Minibinder design against a Roseibium head-tail joining protein

The target is the head-tail joining protein from an unclassified Roseibium.

Target sequence: MRSDIAQKAIDAAFSKLGVDGFYQPETGDPVPCKVLFSSDDDEPLDFGGKSRPVGRESVLKLRAAEVTPSKERVITIAETGAIYTIKSLPILSGCARLVWKFKAVAS

Starting binder sequence: SRRFRNFIRILIIIFKRRRLRRKIREIIEKMYELFKDLERLFEEYASSGGEDEEDEEEIAELYEEVLEIFRNRFKRVRRMVRRILRAA

Predicted starting complex, target first:
């Protein structure tokens, strides 16, 4: 398969369904990226109560062309300021290896 | 008192329901736009010709990656719809 077509398909999915974020590498400036959530972690648990439950895992996806994520690094969501810590070893998915998939916990 | 707390809970549910309806519409519209973009892209790829058996396997894996993204987004929409139906 032509890799430009695979990248275009993944870029369309992230552009339409992703949210803006920043990945903080071990060294250097934060890297802008699109973030895909596999679950809806934005809802509060109860009326007027605290934010999301402590320790609830989310599955996140990032494009390999934008970042190379590592365990224990953080991703900040631009619109909300929410901070996610990567808790599992990121795995590249698909034959073209264009998408990182991992578990993360909001703080 | 208990009656006042229940009234406040009902108001919060109503506000969440309206916000959820708007979010659901936005997500559905973006999924539809993505579907149209992907149809166009894959039609262009198919019309370019020249595929071999390795390309067919790679295409199938790409479809599964994109389908996973759709399925996860659909699960989110389904949860939001269930919240609206419970609040009705």
């Amino acid at each position: 398969m032509r890799s430009d077509i695979a990248q275009k398909a993944i870029d369309a999915a992230f552009s339409k369904l992703g949210v803006d974020g920043f990945y903080q590498p071990e060294t250097g400036d934060p890297v802008p990226c699109k973030v895909l959530f596999s679950s809806d972690d934005d809802e509060p648990l109860d009326f007027g109560g605290k934010s999301r439950p402590v320790g609830r895992e989310s599955v996140l996806k990032l494009r390999a062309a934008e970042v190379t994520p590592s365990k224990e690094r953080v991703i900040t969501i631009a619109e909300t300021g929410a901070i996610y810590t990567i808790k599992s070893l990121p795995i590249l998915s698909g034959c073209a290896r264009l998408v990182w998939k991992f578990k993360a916990v909001a703080s | 008192s208990r009656r006042f707390r229940n009234f406040i809970r009902i108001l919060i549910i109503i506000f969440k329901r309206r916000r959820l309806r708007r979010k659901i519409r936005e997500i559905i519209e973006k999924m539809y736009e993505l579907f149209k973009d992907l149809e166009r892209l894959f039609e262009e790829y198919a019309s370019s010709g020249g595929e071999d058996e390795e390309d067919e396997e790679e295409i199938a894996e790409l479809y599964e990656e994109v389908l996973e993204i759709f399925r996860n987004r659909f699960k989110r929409v389904r949860r939001m719809v269930r919240r609206i139906l419970r609040a009705a």

All structures and binding effects described here are computed predictions rather than measurements.

1. Binder I12, in helix 1, rests against target F47. What does I12->V do? Result: Predicted affinity is about the same, and the starting design remains the incumbent, the best so far. The shorter valine loses touch with F47, which suggests that this contact contributes little.

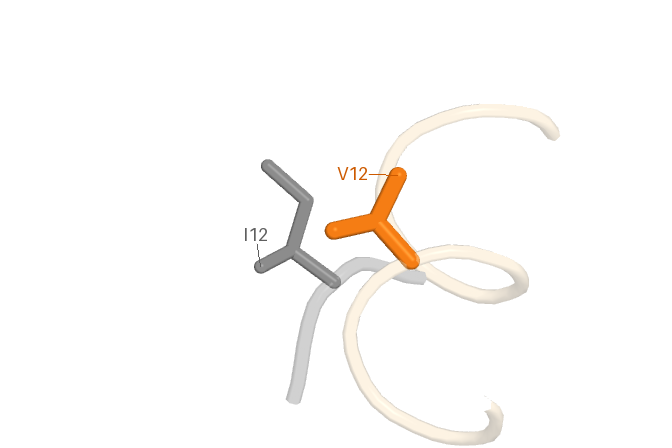
I12->V, with the old binder overlaid on the new pose, the old side chain gray and the new one orange; target residues, blue in close-ups, are too distant to be drawn here. Throughout, dashed lines are the polar contacts of just the one model drawn; the discussion ignores those that don't recur across predictions.

2. Binder G49 lies in a loop and has no steady target contact. How does G49->E fare? Result: The candidate is predicted to bind better and becomes the incumbent. E49 reaches target R2, whose positive charge probably suits the acidic side chain, and binder E65 gains contact with target I10.

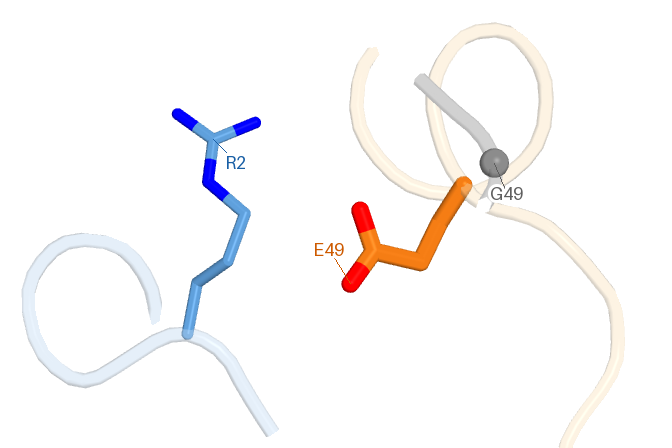
G49->E, shown with target R2.

3. Binder I27, in helix 1, has no regular partner on the target. What follows from I27->Y? Result: Predicted binding is far weaker, so the incumbent stays. The binder can no longer be placed reliably on the target, leaving no contacts to explain the drop.

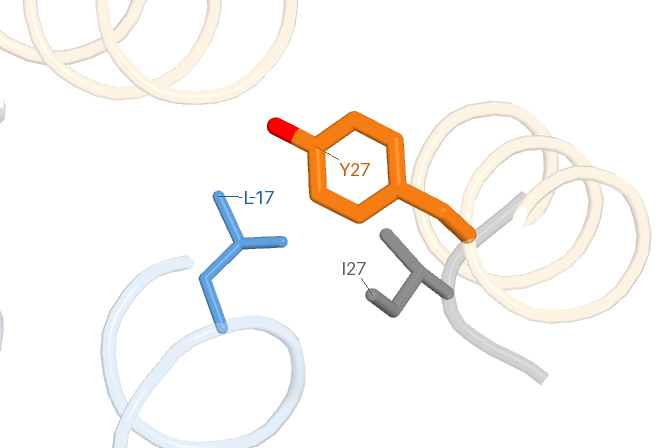
I27->Y, shown with target L17.

4. Binder E51 is a loop residue without lasting target contact. Does E51->L matter? Result: It outperforms the incumbent in silico and is kept. L51 has no steady contact either, but binder F42 now meets target M1, I5 and A9, while binder K30 and E33 stop packing against target K16. The benefit is presumably indirect.

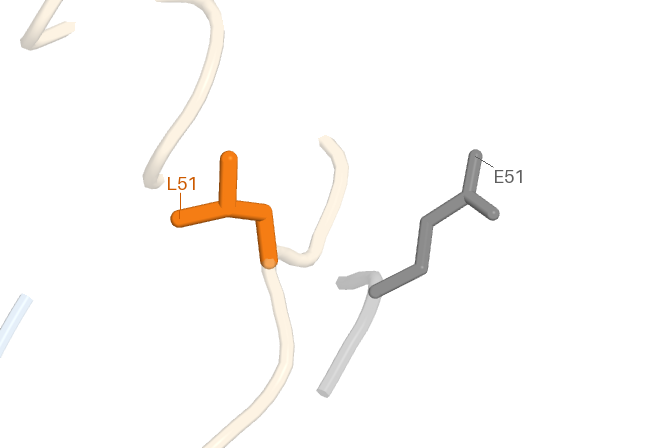
E51->L, with the old binder overlaid on the new pose and no target residue near enough to draw.

5. Binder F70, in helix 2, lies against target L17, while I27 in helix 1 and I84 in helix 2 have no steady partners. What comes of combining I27->Y, F70->L and I84->F? Result: Predicted affinity is much lower, and the candidate is dropped. L70 only grazes L17, and neither new ring engages the target. The binder shifts, its F42 leaving target M1 and A9. This candidate alone cannot show which replacement is responsible.

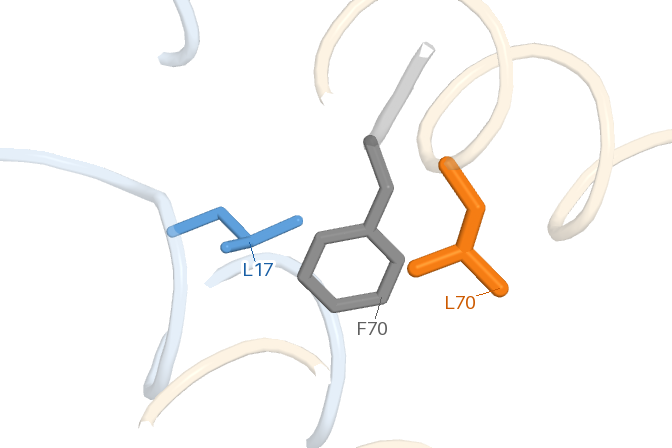
F70->L and target L17, with the old binder overlaid on the new pose.

6. What does F70->L do by itself, at the binder position that touches target L17? Result: It is expected to hurt greatly, so F70 stays. Leucine again only brushes L17, and binder F42 loses target M1, I5 and A9, although binder E61 and L62 gain contacts. The larger ring probably fills space that leucine cannot, and its removal could be enough to explain candidate 5.

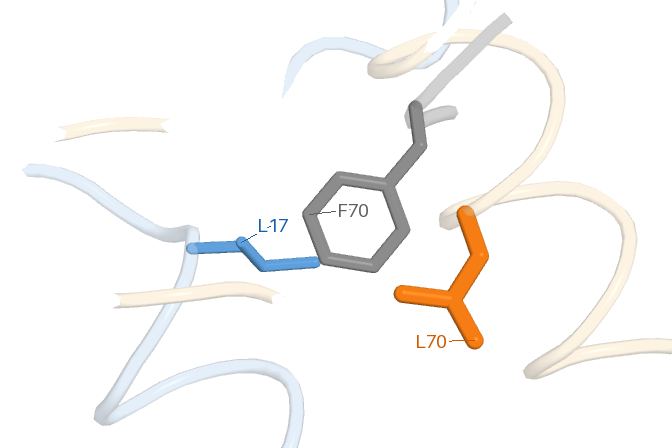
F70->L, shown with target L17.

7. Binder M80, in helix 2, makes no sustained target contact. How does M80->L compare with the incumbent? Result: It underperforms in silico by a wide margin and is discarded. L80 touches target L45, but binder F42 loses target M1 and A9, and binder E49 no longer packs against target R2. The branched side chain may alter how the helices sit, costing more than it adds.

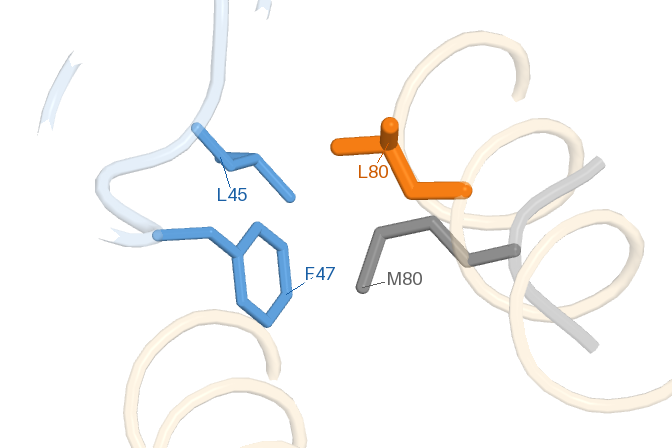
M80->L, shown with target L45 and F47.

8. Binder R73, in helix 2, leans on target L17 and hydrogen-bonds to its backbone. What is the effect of R73->W? Result: Predicted binding is essentially unchanged, and the incumbent stands. Tryptophan keeps the L17 packing without the hydrogen bond. As the pose shifts, binder L62 gains target A6 and A9 while binder L34 loses target A13, among other exchanges that may cancel out.

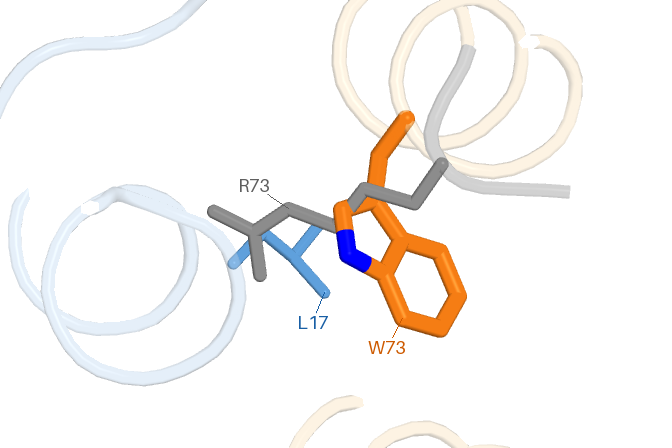
R73->W and target L17, with the old binder overlaid on the new pose.

9. Binder L34, in helix 1, nestles among target A12, A13, K16 and L17, and binder loop residue E49 forms a salt bridge with target R2. What happens with L34->W and E49->N? Result: The candidate is predicted to bind far worse and is set aside. No dependable pose emerges. Tryptophan may be too bulky for that patch, and asparagine lacks the charge for a salt bridge, but their effects cannot be separated.

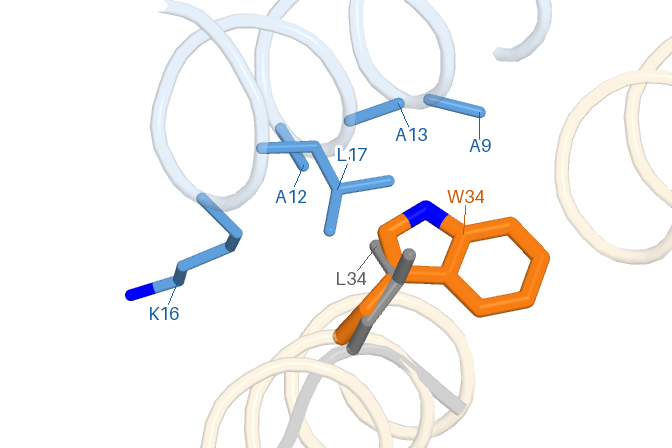
L34->W, shown with target A9, A12, A13, K16 and L17.

10. In the incumbent's helix 2, E61 has no steady contact and L62 only skims target A9 and I10. How do E61->D and L62->T fare together? Result: Predicted affinity is higher, and both are carried forward. D61 touches target C95 and hydrogen-bonds to its backbone, while T62 sits against target A6 and I10. The pose shifts, with binder F42 losing target M1, I5 and A9 and binder D37 gaining target A12. Shorter side chains may let helix 2 settle closer, though neither can be credited alone.

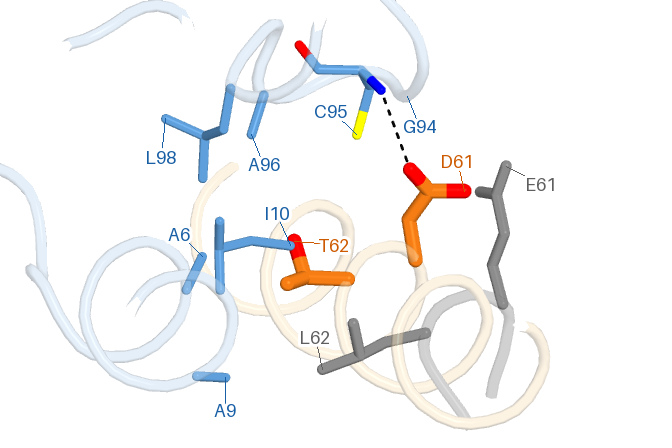
L62->T and E61->D, shown with target residues including A6, I10 and C95.

11. In binder helix 1, R19 forms a salt bridge with target D46 and E33 touches target K16; in helix 2, K75 touches target D40. What do R19->I, E33->R and K75->Q bring? Result: Predicted binding is much weaker, and none is kept. I19 trades the salt bridge for contact with target F47, R33 stays against K16, and Q75 loses D40. Removing positive charges near acidic residues while adding one beside a lysine probably spoils the charge match.

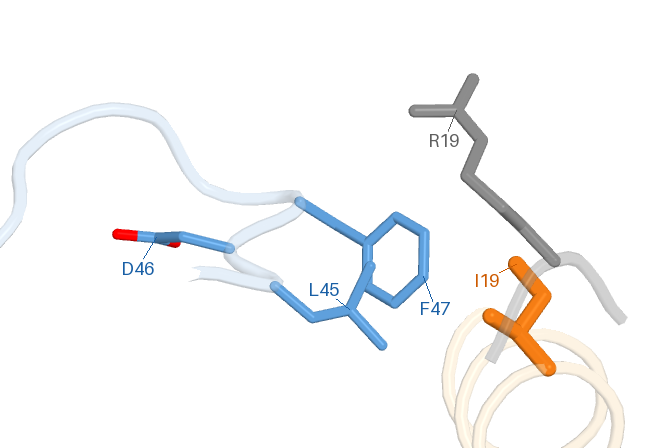
R19->I, shown with target L45, D46 and F47.

12. Along binder helix 2, E54 grazes target R2, while D61 and N72 touch target C95 and S38, respectively, and hydrogen-bond to their backbones. What about E54->Q, D61->E and N72->R? Result: The set is expected to hurt substantially, so the incumbent remains. Q54 has no steady contact, E61 keeps the C95 interactions, and R72 hydrogen-bonds to S38 without the former packing. Binder R76 loses its salt bridge to target E43, and binder K16 leaves target F47. These losses may contribute, but no single cause stands out.

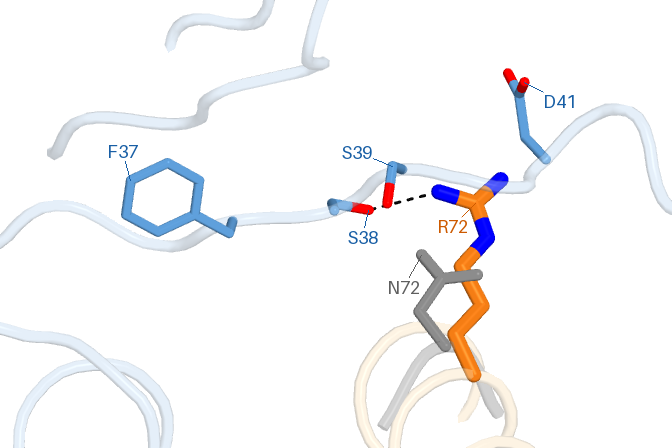
N72->R, shown with target F37, S38, S39 and D41.

13. Also in binder helix 2, E57 brushes target C95, and E65 hydrogen-bonds to target S93 while resting on target V99. What follows from E57->M and E65->D? Result: The pair underperforms severely in silico and is dropped. Its placement on the target is uncertain. Aspartate may be too short to reach S93, though the methionine could also be responsible.

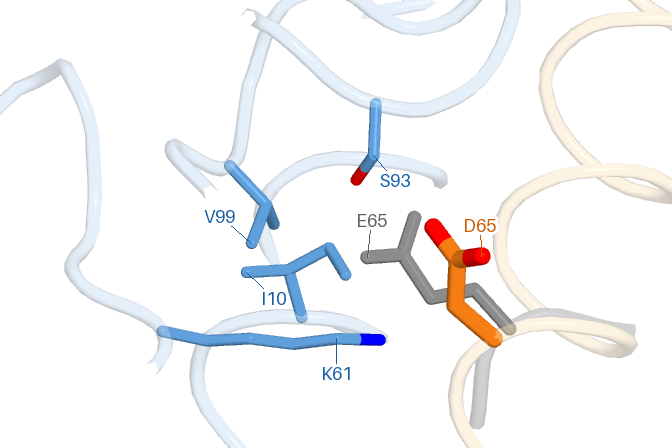
E65->D, shown with target I10, K61, S93 and V99.

14. In binder helix 1, I27 has no steady contact and K30 touches target K16; in helix 2, R73 touches target L17 and forms a salt bridge with target E43. How do I27->Y, K30->N and R73->Y fare? Result: The candidate is predicted to bind better and takes over as incumbent. Y27 meets target L45, N30 lightly touches target K16 and L17, and Y73 keeps the L17 contact. Binder V66 and I69 gain target I10 and A13, respectively, and binder R76 exchanges target E43 for a hydrogen bond to the backbone of target F37. Given candidate 3, Y27 seems to depend on its surroundings, perhaps the accompanying replacements or the earlier shift in pose.

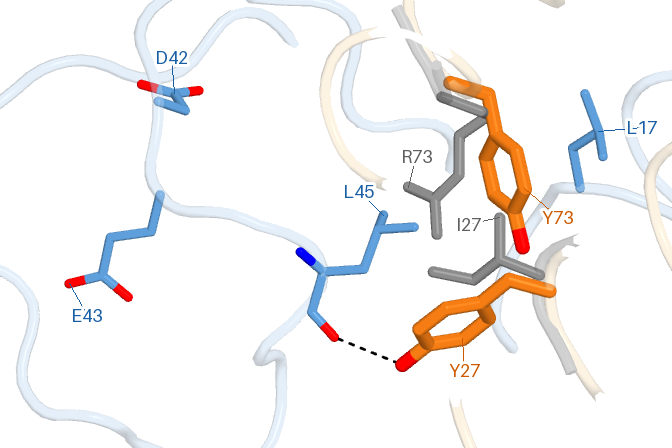
R73->Y and I27->Y, shown with target L17, D42, E43 and L45.

15. In the binder's loop, S48 just reaches target I5 and D52 has no steady partner. What do S48->A and D52->S change? Result: Predicted affinity stays level, and the incumbent is retained. Neither new residue holds a target contact, and binder R79 loses target D42 and P44. These two loop side chains appear to matter little.

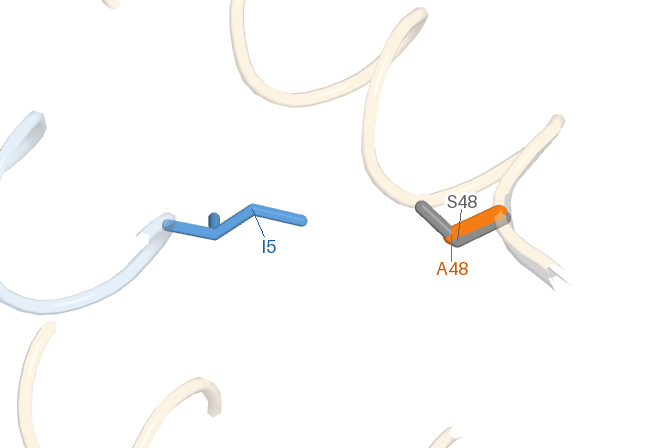
S48->A, shown with target I5.

16. Binder N30, in helix 1, skims target K16 and L17, and binder I59, in helix 2, presses against target I5. What is the effect of N30->S with I59->V? Result: Predicted binding is weaker, so neither is adopted. Both smaller residues keep the same partners, but binder E58 loses target C95, and binder R79 loses target D42 and P44. The R79 loss also occurs in candidate 15, so the contacts do not clearly explain the decline.

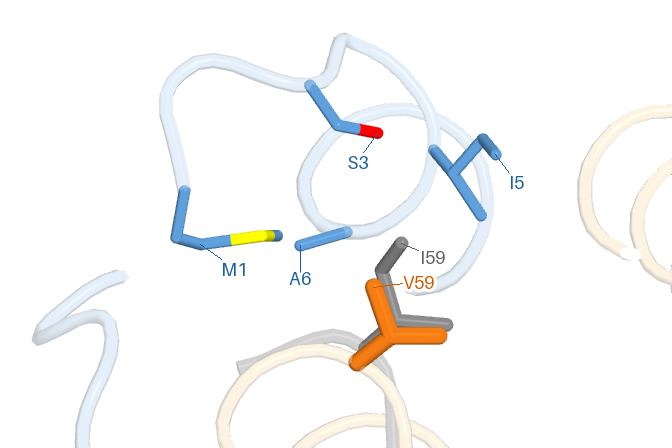
I59->V, shown with target M1, S3, I5 and A6.

17. In binder helix 1, E33 touches target K16, and D37 forms a salt bridge with that lysine while contacting target A12; M80 in helix 2 has no steady contact. What comes of E33->I, D37->A and M80->I? Result: Predicted affinity is far lower, and the incumbent holds. No reliable pose is found. Removing both acids beside K16 is a plausible cause, but candidate 7 suggests that replacing M80 can itself be costly.

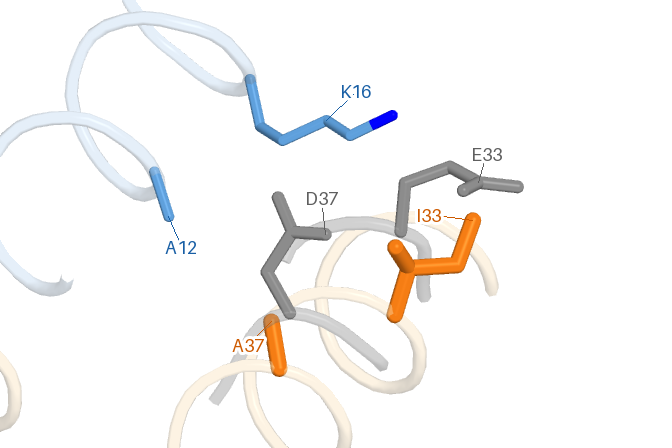
D37->A and E33->I, shown with target A12 and K16.

The best design overall is candidate 14, which is predicted to bind far better than the start. It carries I27->Y, K30->N, G49->E, E51->L, E61->D, L62->T and R73->Y.

Final binder sequence: SRRFRNFIRILIIIFKRRRLRRKIREYIENMYELFKDLERLFEEYASSEGLDEEDEEEIADTYEEVLEIFRNYFKRVRRMVRRILRAA

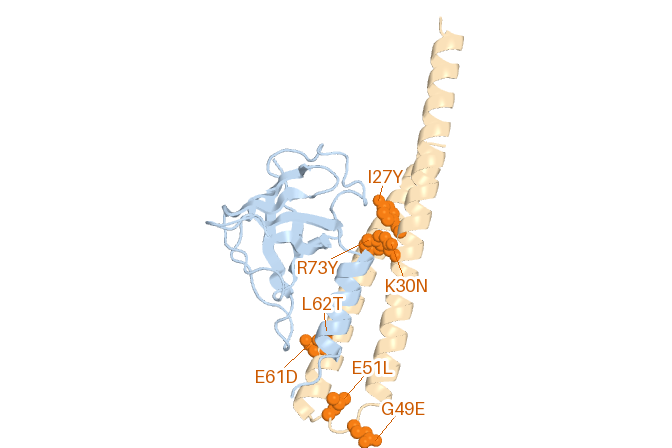
The whole final complex, with the target pale blue, the binder pale orange and side chains that differ from the start as orange spheres.

The predictions favor a mostly nonpolar surface against the target helix from I5 to L17, supplied by binder L34, L41, Y45, I59, T62, V66, I69 and Y73. Around it, they favor binder acids: E33 and D37 at target K16, E44 at target K8, and D61 and E65 hydrogen-bonding to target C95 and S93. Binder Y27, R76 and R79 engage the target stretch from F37 to L45. Short side chains at binder positions 61 and 62 are favored as a pair, and Y27 only in the later design alongside N30 and Y73. Binder E49 and L51 are each expected to help when introduced, although neither is a main contact in the final complex.

The predictions disfavor leucine in place of binder F70 or M80. With less certainty, because these replacements come in groups, they also argue against enlarging binder L34, shortening binder E65, or removing charges that complement the target's.